# Redesigning a minibinder for a PD-(D/E)XK nuclease family transposase

Our target is a PD-(D/E)XK nuclease family transposase from Eubacteriales.

Target sequence: MKPAIQIGLLNFTLFPEHPEFYATYKLLNVKNHTVYSDKLQLSVLDLTQIHLATDEDKACHIDFWASLFKARTWEELHMLSQNNEYLKEASETVYHLTQEEKVRLQCQAREDYYRRMKGIQEKIEAQEELLAQKDAEIAALKKLLAEK

Starting minibinder: LSLFLQLLPAKFDVESTEREGPNSSETIYEGVDDDGDELYVEIYTFRDEDGELRYFINLIITFN

The two are predicted to dock like this:
């Protein structure tokens, strides 16, 4: 069995009665509690529960990485890079990778897309219909010119 | 979704698969880097009972 890392990232709490930020689940024998295999585990990060990070989580910087993953805007990313000198290089690397206009625009549109769908969808459909009408008009004019 | 996830295809030589359901969608990225390490990312999104968009992202990296 090759070594692997598996992590599940959630924007909701899986077990509301027992909320945790970073949880690790293993298979074990229910009678003697021995772990079946160290190579078979599920780690889960609840991105809504960063405030529950333990001192051990913070020592491993798991709360910082969760915040970095959760960042949706350039302003949030920039604030993260200013608040942690030790991890500033990692934050600035993500920032520089997203300096390109294409990547930044994609990230912004993707993070806001689902909240804006109805109004924008109707406008886009109207524009697509207009473009299709103009394309048909151009094709018809080209055909008439060729028949001359 | 996060800025970090949108950069993953640029870092790995990845292929993607998408599925769309009535209340959910699934995107899978699979790739291998120059060292032969394998990447698998599954992004599952769905709307809960209140209409809120939720996601579960399964990230697996296999070291070769």
């Amino acid at each position: 069995m090759k070594p692997a890392i598996q992590i599940g990232l959630l924007n909701f709490t899986l077990f509301p009665e027992h909320p945790e930020f970073y949880a690790t689940y293993k298979l074990l024998n229910v009678k003697n509690h021995t772990v079946y295999s160290d190579k078979l585990q599920l780690s889960v990060l609840d991105l809504t529960q960063i405030h529950l990070a333990t001192d051990e989580d913070k020592a491993c910087h798991i709360d910082f990485w969760a915040s970095l993953f959760k960042a949706r805007t350039w302003e949030e990313l920039h604030m993260l890079s200013q608040n942690n000198e030790y991890l500033k290089e990692a934050s600035e690397t993500v920032y520089h990778l997203t300096q390109e206009e294409k990547v930044r625009l994609q990230c912004q549109a993707r993070e806001d897309y689902y909240r804006r769908m109805k109004g924008i969808q109707e406008k886009i459909e109207a524009q697509e219909e207009l473009l299709a009408q103009k394309d048909a008009e151009i094709a018809a004019l080209k055909k008439l010119l060729a028949e001359k | 979704l996060s800025l970090f996830l949108q950069l993953l295809p640029a870092k790995f030589d990845v292929e993607s698969t998408e599925r769309e359901g009535p209340n959910s969608s699934e995107t899978i990225y699979e790739g291998v880097d120059d060292d032969g390490d394998e990447l698998y990312v599954e992004i599952y999104t769905f709307r809960d009972e209140d209409g809120e968009l939720r996601y579960f992202i399964n990230l697996i990296i296999t070291f070769n």

Every structure here, and every gain, loss or tie in binding, is computed rather than measured.

## Trial 1: T to S at position 17

Swapping in S for T at position 17 is predicted to leave the binder as good as our first reference, the starting design. Neither side chain, on the binder's first strand, makes steady contact with the target. Elsewhere, binder E38 gains a salt bridge to target K2, without evident benefit. We keep the reference.

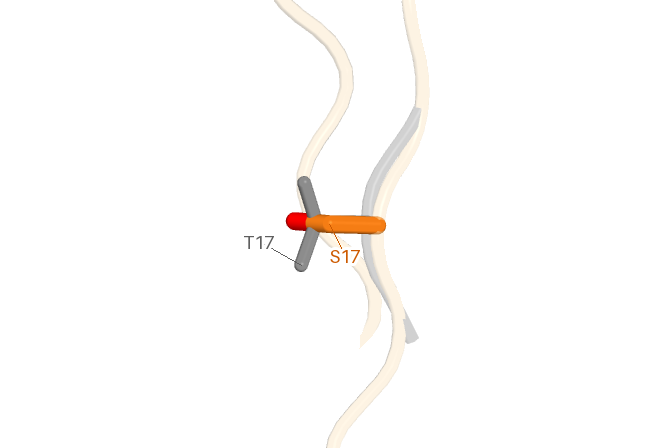
T to S at position 17, with the old binder overlaid on the new pose, the old side chain gray, the new orange, and no target residue (otherwise blue) near enough to draw. In every panel, a dashed line is a polar contact in that particular model; the discussion ignores those that don't recur across predictions.

## Trial 2: L to A at position 1, I to L at 61, F to Y at 63

The likely effect of these replacements is that binding gets neither stronger nor weaker. Binder A1 gains a backbone hydrogen bond and packing with target F69, while binder L61 preserves the backbone pairing with target I5. Binder Y63 adds target A4 to its contacts with P3 and I5. But binder S2 stops packing against target F69, and binder N64 lets go of target K2, so gains and losses may cancel. The reference stands.

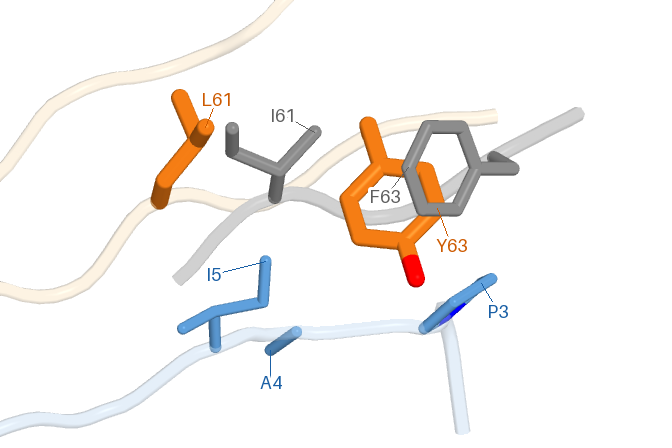
F to Y at position 63 and I to L at 61, with target P3, A4 and I5.

## Trial 3: L to V at position 3, Q to Y at 6, F to D at 63

For this variant, the computed verdict is an equivalent binder. In the binder's helix, V3 turns a glancing contact into a backbone hydrogen bond with target A71 and packing against R72 and W74, while binder Y6 newly reaches target L105. Binder D63 keeps the backbone bond to target P3 but gives up the ring's packing on P3 and I5. We carry none of this forward.

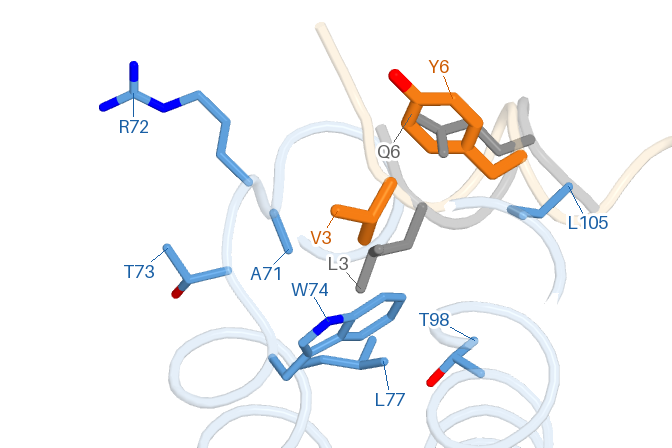
L to V at position 3 and Q to Y at 6, with target A71, R72, T73, W74, L77, T98 and L105.

## Trial 4: L to Y at position 53, F to L at 56

All told, this variant is expected to bind the target no differently. Both positions lie on the binder's fourth strand, which pairs with a target strand. Position 53 bonds to target N11 through its backbone, which tyrosine does equally well. Binder L56 still packs against target L10 but no longer reaches G8, apparently a tolerable loss. The reference is unchanged.

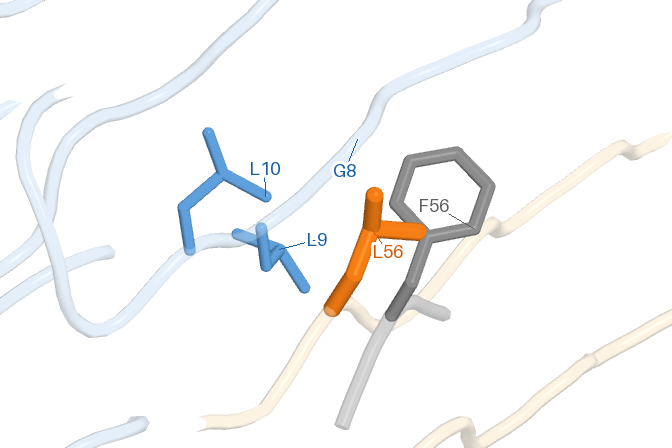
F to L at position 56, with target G8, L9 and L10.

## Trial 5: I to Y at position 61

When we evaluate this replacement, it is predicted to help binding. Either residue makes the same backbone hydrogen bond with target I5, so the differences lie elsewhere. Binder F4 now packs against target L68, and binder L59 takes over from I57 against target L9. The larger ring may act indirectly, by adjusting how its neighbors sit. This becomes the reference.

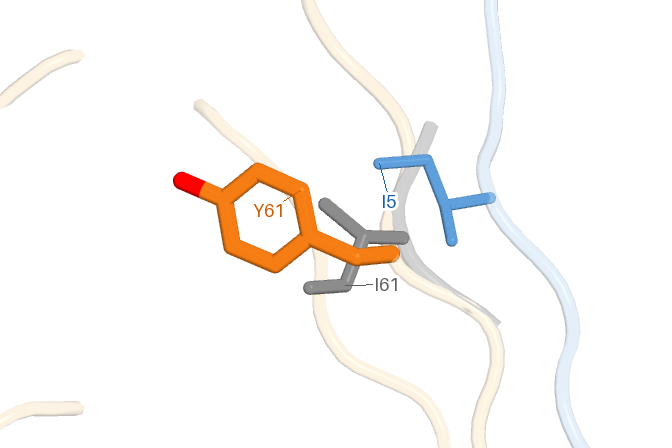
I to Y at position 61, with target I5.

## Trial 6: P to I at position 9, Y to I at 61

Swapping in this pair should, by the prediction, make a stronger binder. Position 9 has no steady target contact before or after, and position 61 keeps its bond to target I5. The pose shifts: binder L3 gains a backbone bond to target A71, and binder I57 and L59 trade partners, now meeting target L9 and F69 respectively.

Notice that position 61 is back where it began, so only I9 separates this design from the start. Proline lacks a backbone amide hydrogen, and removing it may let the binder's helix settle better. We adopt this design.

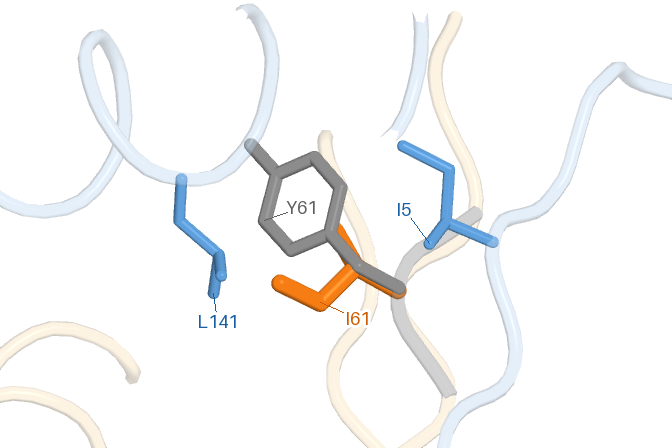
Y to I at position 61, with the old binder overlaid on the new pose, beside target I5 and L141.

## Trial 7: L to M at position 1, D to N at 13, Y to E at 55

The likely effect here is that binding gets stronger. Binder position 1 still only grazes target R72, and loop position 13 stays off the target. Binder E55 retains the backbone hydrogen bonds to target N11 but loses tyrosine's packing there, and binder L53 loses its bond to N11 as the pose shifts. These contacts don't explain the gain, and we cannot credit any single replacement. All three enter the reference.

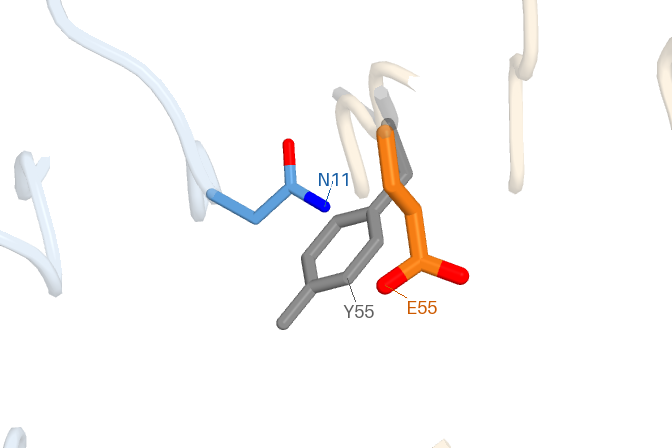
Y to E at position 55, with the old binder overlaid on the new pose, beside target N11.

## Trial 8: N to Q at position 23, N to Q at 64

The computed verdict on this pair is a binder on a par with the reference. Each replacement lengthens an amide side chain by one carbon. Loop position 23 still makes no steady contact, and binder Q64 bonds to and packs against target K2 just as asparagine does. The pose shifts and binder L7 meets target E101, but the reference stays.

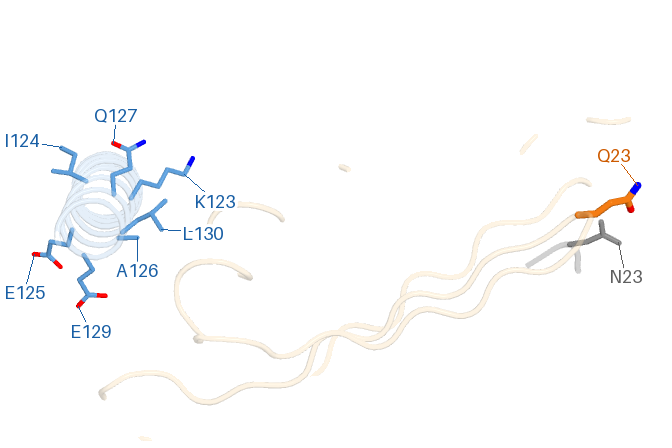
N to Q at position 23, with target K123, A126, Q127, L130 and nearby residues.

## Trial 9: F to L at position 4, L to W at 5, R to F at 19

Taken together, these replacements are predicted to make the design bind more weakly. In the reference, binder F4 rests against target W65, L68 and F69, a hydrophobic patch on a helix. Leucine keeps the latter two but misses W65. Binder W5 loses leucine's packing against target F69, and position 19 stays off the target. Thinner coverage of the patch is a plausible cause, though no replacement is isolated. We discard the variant.

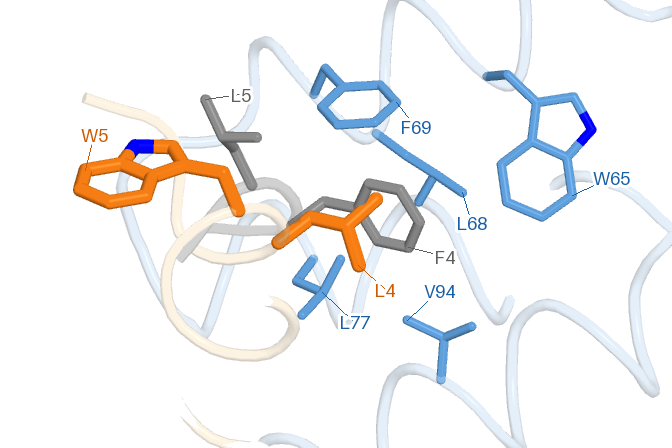
F to L at position 4 and L to W at 5, with target W65, L68, F69, L77 and V94.

## Trial 10: F to R at position 4, L to E at 53, F to W at 63

Binding is evaluated for this set, which is predicted to hurt it. Binder R4 also misses target W65, and it brings a charge to the hydrophobic L68 and F69. Position 53 barely reaches target N11 either way. Binder W63 adds packing with target A4, while binder N64 stops packing against target K2. Both variants lacking F4 fare worse, which suggests its ring matters, although each carries other changes. We keep the reference.

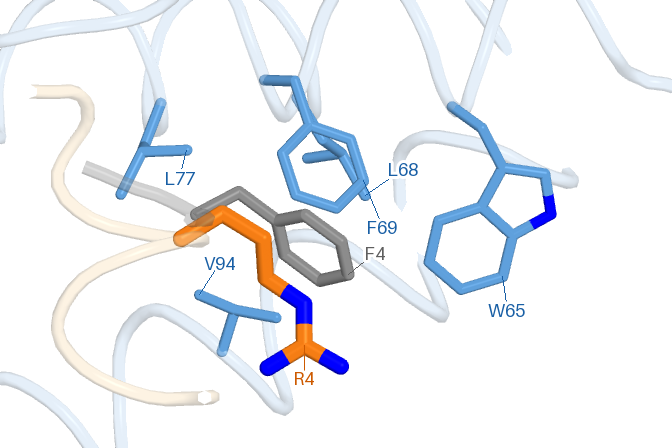
F to R at position 4, with target W65, L68, F69, L77 and V94.

## Trial 11: L to M at position 59, I to V at 61

Swapping in these residues is expected to leave an equally good binder. Binder M59 reproduces leucine's backbone bond to target I7 and its packing against I7 and F69. Binder V61 keeps the backbone bond to target I5. Despite a shift in pose, similar hydrophobic side chains seem to do the same job. Neither is retained.

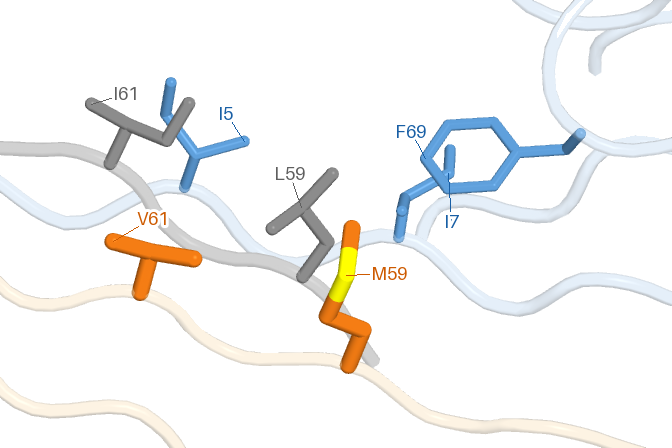
L to M at position 59 and I to V at 61, with target I5, I7 and F69.

## Trial 12: N to D at position 23, Y to M at 29

The likely effect of this pair is no real change in binding. One adds a negative charge to a binder loop, and the other removes a ring from the binder's second strand. The pose moves, but neither position has a steady target contact before or after. The reference holds.

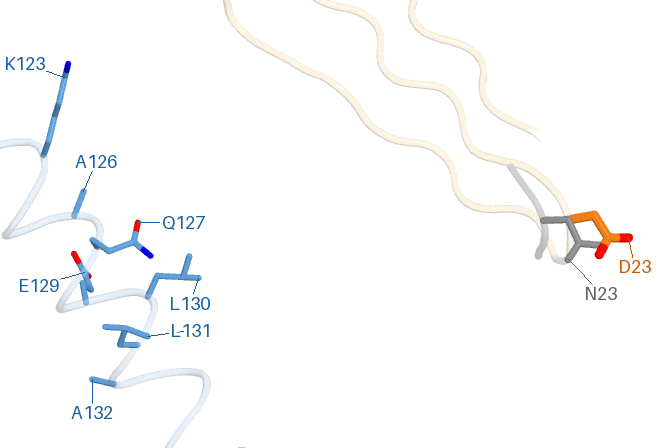
N to D at position 23, with target K123, A126, Q127, L130 and nearby residues.

## Trial 13: L to I at position 3

For this replacement, our predicted verdict is an equivalent binder. The pose shifts, yet isoleucine makes leucine's backbone bond to target A71 and packs against the same R72, T73, W74 and L77. This site seems to accept either branching pattern. The reference keeps its leucine.

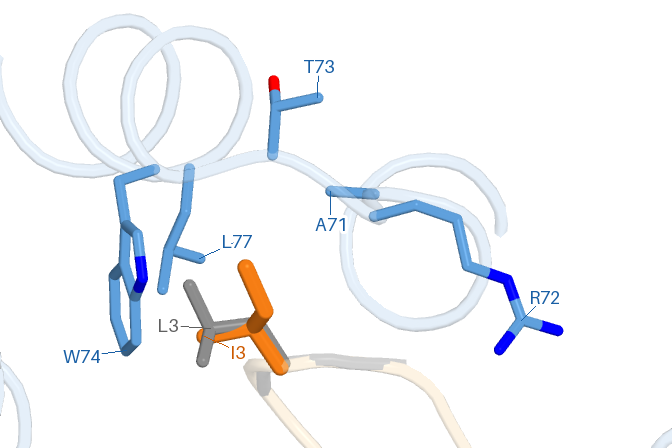
L to I at position 3, with the old binder overlaid on the new pose, beside target A71, R72, T73, W74 and L77.

## Trial 14: E to F at position 18, Y to R at 29, E to L at 38

All told, this variant is modelled as binding no differently. Removing the glutamates breaks the salt bridges from binder E18 to target K123 and from binder E38 to target K2, and position 29 stays off the target. Those bridges appear dispensable, perhaps because water competes well for exposed charges. We stay with the reference.

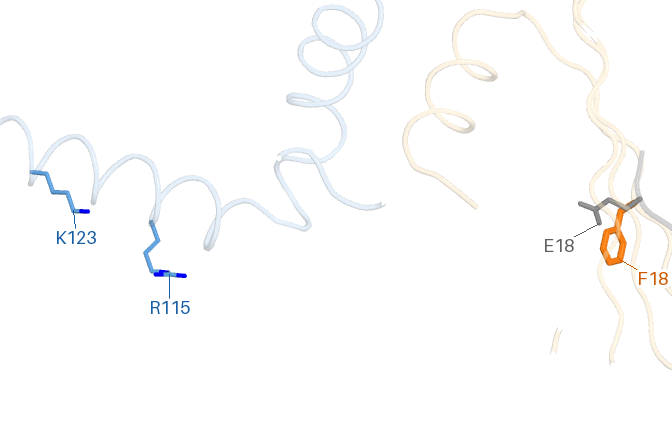
E to F at position 18, with target R115 and K123.

## Trial 15: L to I at position 3, F to Y at 12, F to W at 46

On evaluation, these replacements are predicted to help binding. Binder I3 keeps leucine's contacts, and binder Y12, like the phenylalanine it replaces, makes no steady ones. On the third strand, binder W46 offers a larger ring to the same partner, target F12. The pose shifts, and binder L53 regains its backbone bond to target N11.

Since I3 alone is neutral, the gain probably involves the other replacements or the combination. Broader aromatic packing is one possibility. All three join the reference.

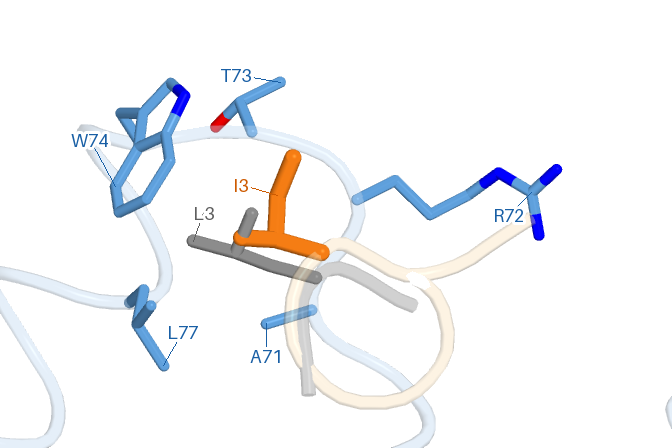
L to I at position 3, with the old binder overlaid on the new pose, beside target A71, R72, T73, W74 and L77.

## Trial 16: F to W at position 56, I to Y at 57, L to D at 59

Swapping in this set is predicted to leave a far weaker binder. Binder W56 keeps target L10 and trades G8 for F12 and L14, while binder Y57 adds target F69 to its contact with L9. Binder D59 loses leucine's packing against target I7 and F69 and forms a salt bridge with R116 instead.

The backbone pairing survives, so we suspect the side chains. A carboxylate at a hydrophobic site could be costly, and the bigger rings could crowd the interface, but we cannot separate these effects. The variant is dropped.

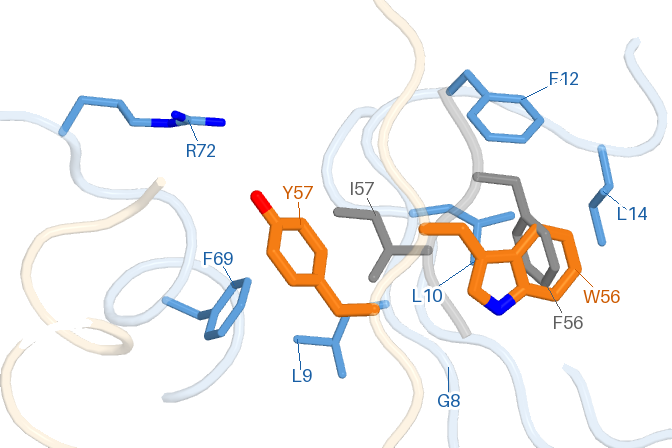
F to W at position 56 and I to Y at 57, with target G8, L9, L10, F12, L14, F69 and R72.

## Trial 17: E to A at position 55, F to H at 56, I to A at 60

The likely effect is that binding gets weaker. Binder A55 keeps its backbone bonds to target N11 but loses the packing that E55 makes in the current reference. Binder H56 touches target L10 but not G8, and binder A60 still meets target Q6. Binder N58 loses its hydrogen bond to Q6, and binder E38 its bridge to target K2.

Losing the G8 contact or that bridge is tolerated in earlier trials, so the cost may come from smaller or more polar side chains along this strand. We keep the reference.

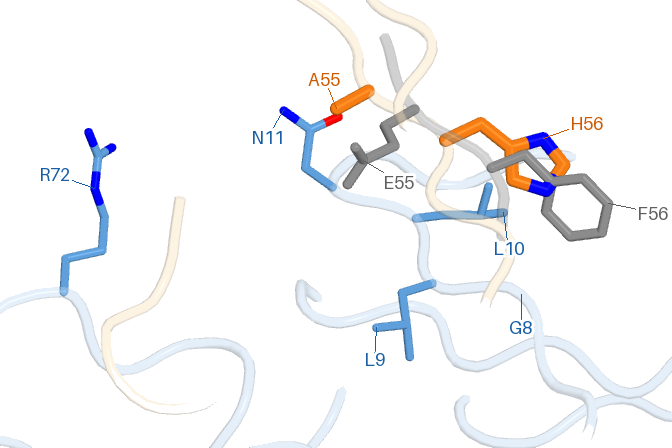
E to A at position 55 and F to H at 56, with target G8, L9, L10, N11 and R72.

## Trial 18: I to F at position 61

The computed verdict here is an equivalent binder. The pose shifts, but the position's only steady contact remains its backbone bond to target I5. Tyrosine's predicted benefit in an earlier design is therefore no general rule about rings at this position. Isoleucine stays.

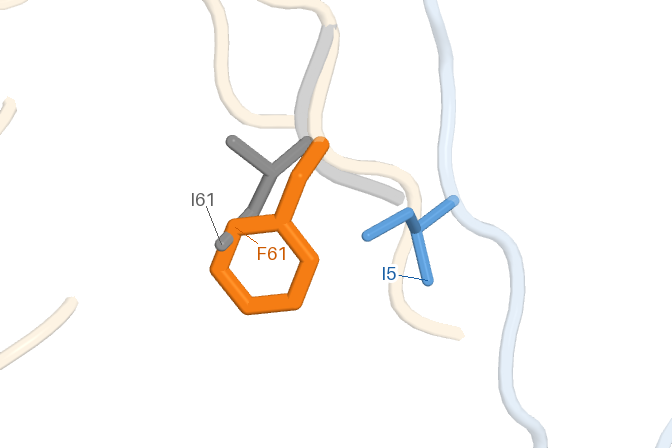
I to F at position 61, with the old binder overlaid on the new pose, beside target I5.

## Trial 19: D to Q at position 33, D to Q at 35, N to D at 64

Altogether, this variant is expected to bind about as well as the reference. Binder positions 33 and 35 remain clear of the target. Binder D64 exchanges a hydrogen bond and packing with target K2 for a salt bridge, and binder E55 gains another with target R72. The added charge pairs bring no evident advantage, and the reference stands.

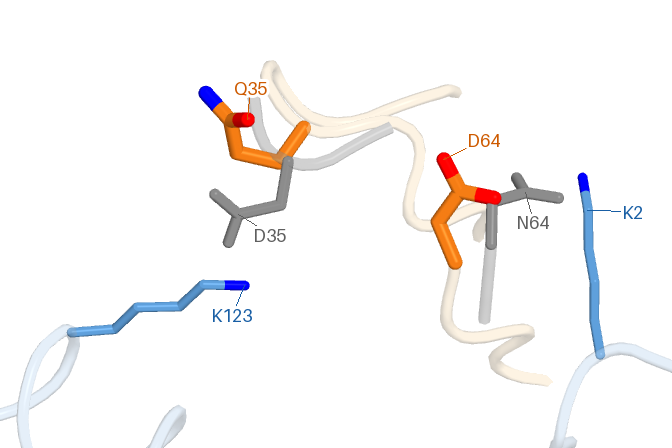
N to D at position 64 and D to Q at 35, with target K2 and K123.

## What this target wants from a binder

The best design comes from trial 15 and carries M1, I3, I9, Y12, N13, W46 and E55. It is predicted to bind far better than the start, with a confidently modelled interface.

Final sequence: MSIFLQLLIAKYNVESTEREGPNSSETIYEGVDDDGDELYVEIYTWRDEDGELREFINLIITFN

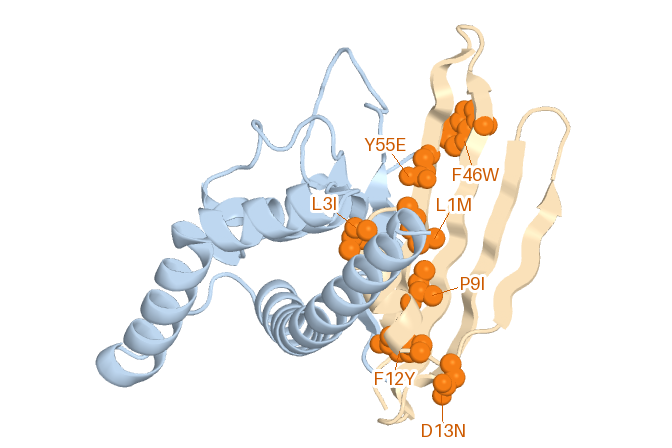
The final complex, with the target pale blue, the binder pale orange, and side chains that differ from the start as orange spheres.

The predictions favor a binder strand that pairs with the target's, with binder positions 55, 57, 59, 61 and 63 bonding through the backbone to target N11, L9, I7, I5 and P3. Along it, they favor phenylalanine or leucine at 56, isoleucine at 57 and 60, and leucine or methionine at 59. Position 61 accepts various hydrophobic residues, and 63 is tolerant too. The best design also sets an aromatic ring at 46 against target F12.

In the binder's helix, they favor leucine or isoleucine at 3, against target R72 to W74 and L77, and phenylalanine at 4, over target W65, L68 and F69. Leucine at 5 adds to the cover on F69, and isoleucine is preferred to proline at 9.

The changes to avoid, each seen only in combination, are removing the ring at 4, putting tryptophan at 5, placing a charge at 59 alongside bulkier neighbors, and trimming the side chains at 55, 56 and 60. Extra salt bridges earn no clear predicted reward, so the models favor preserving the backbone pairing and the hydrophobic packing around it.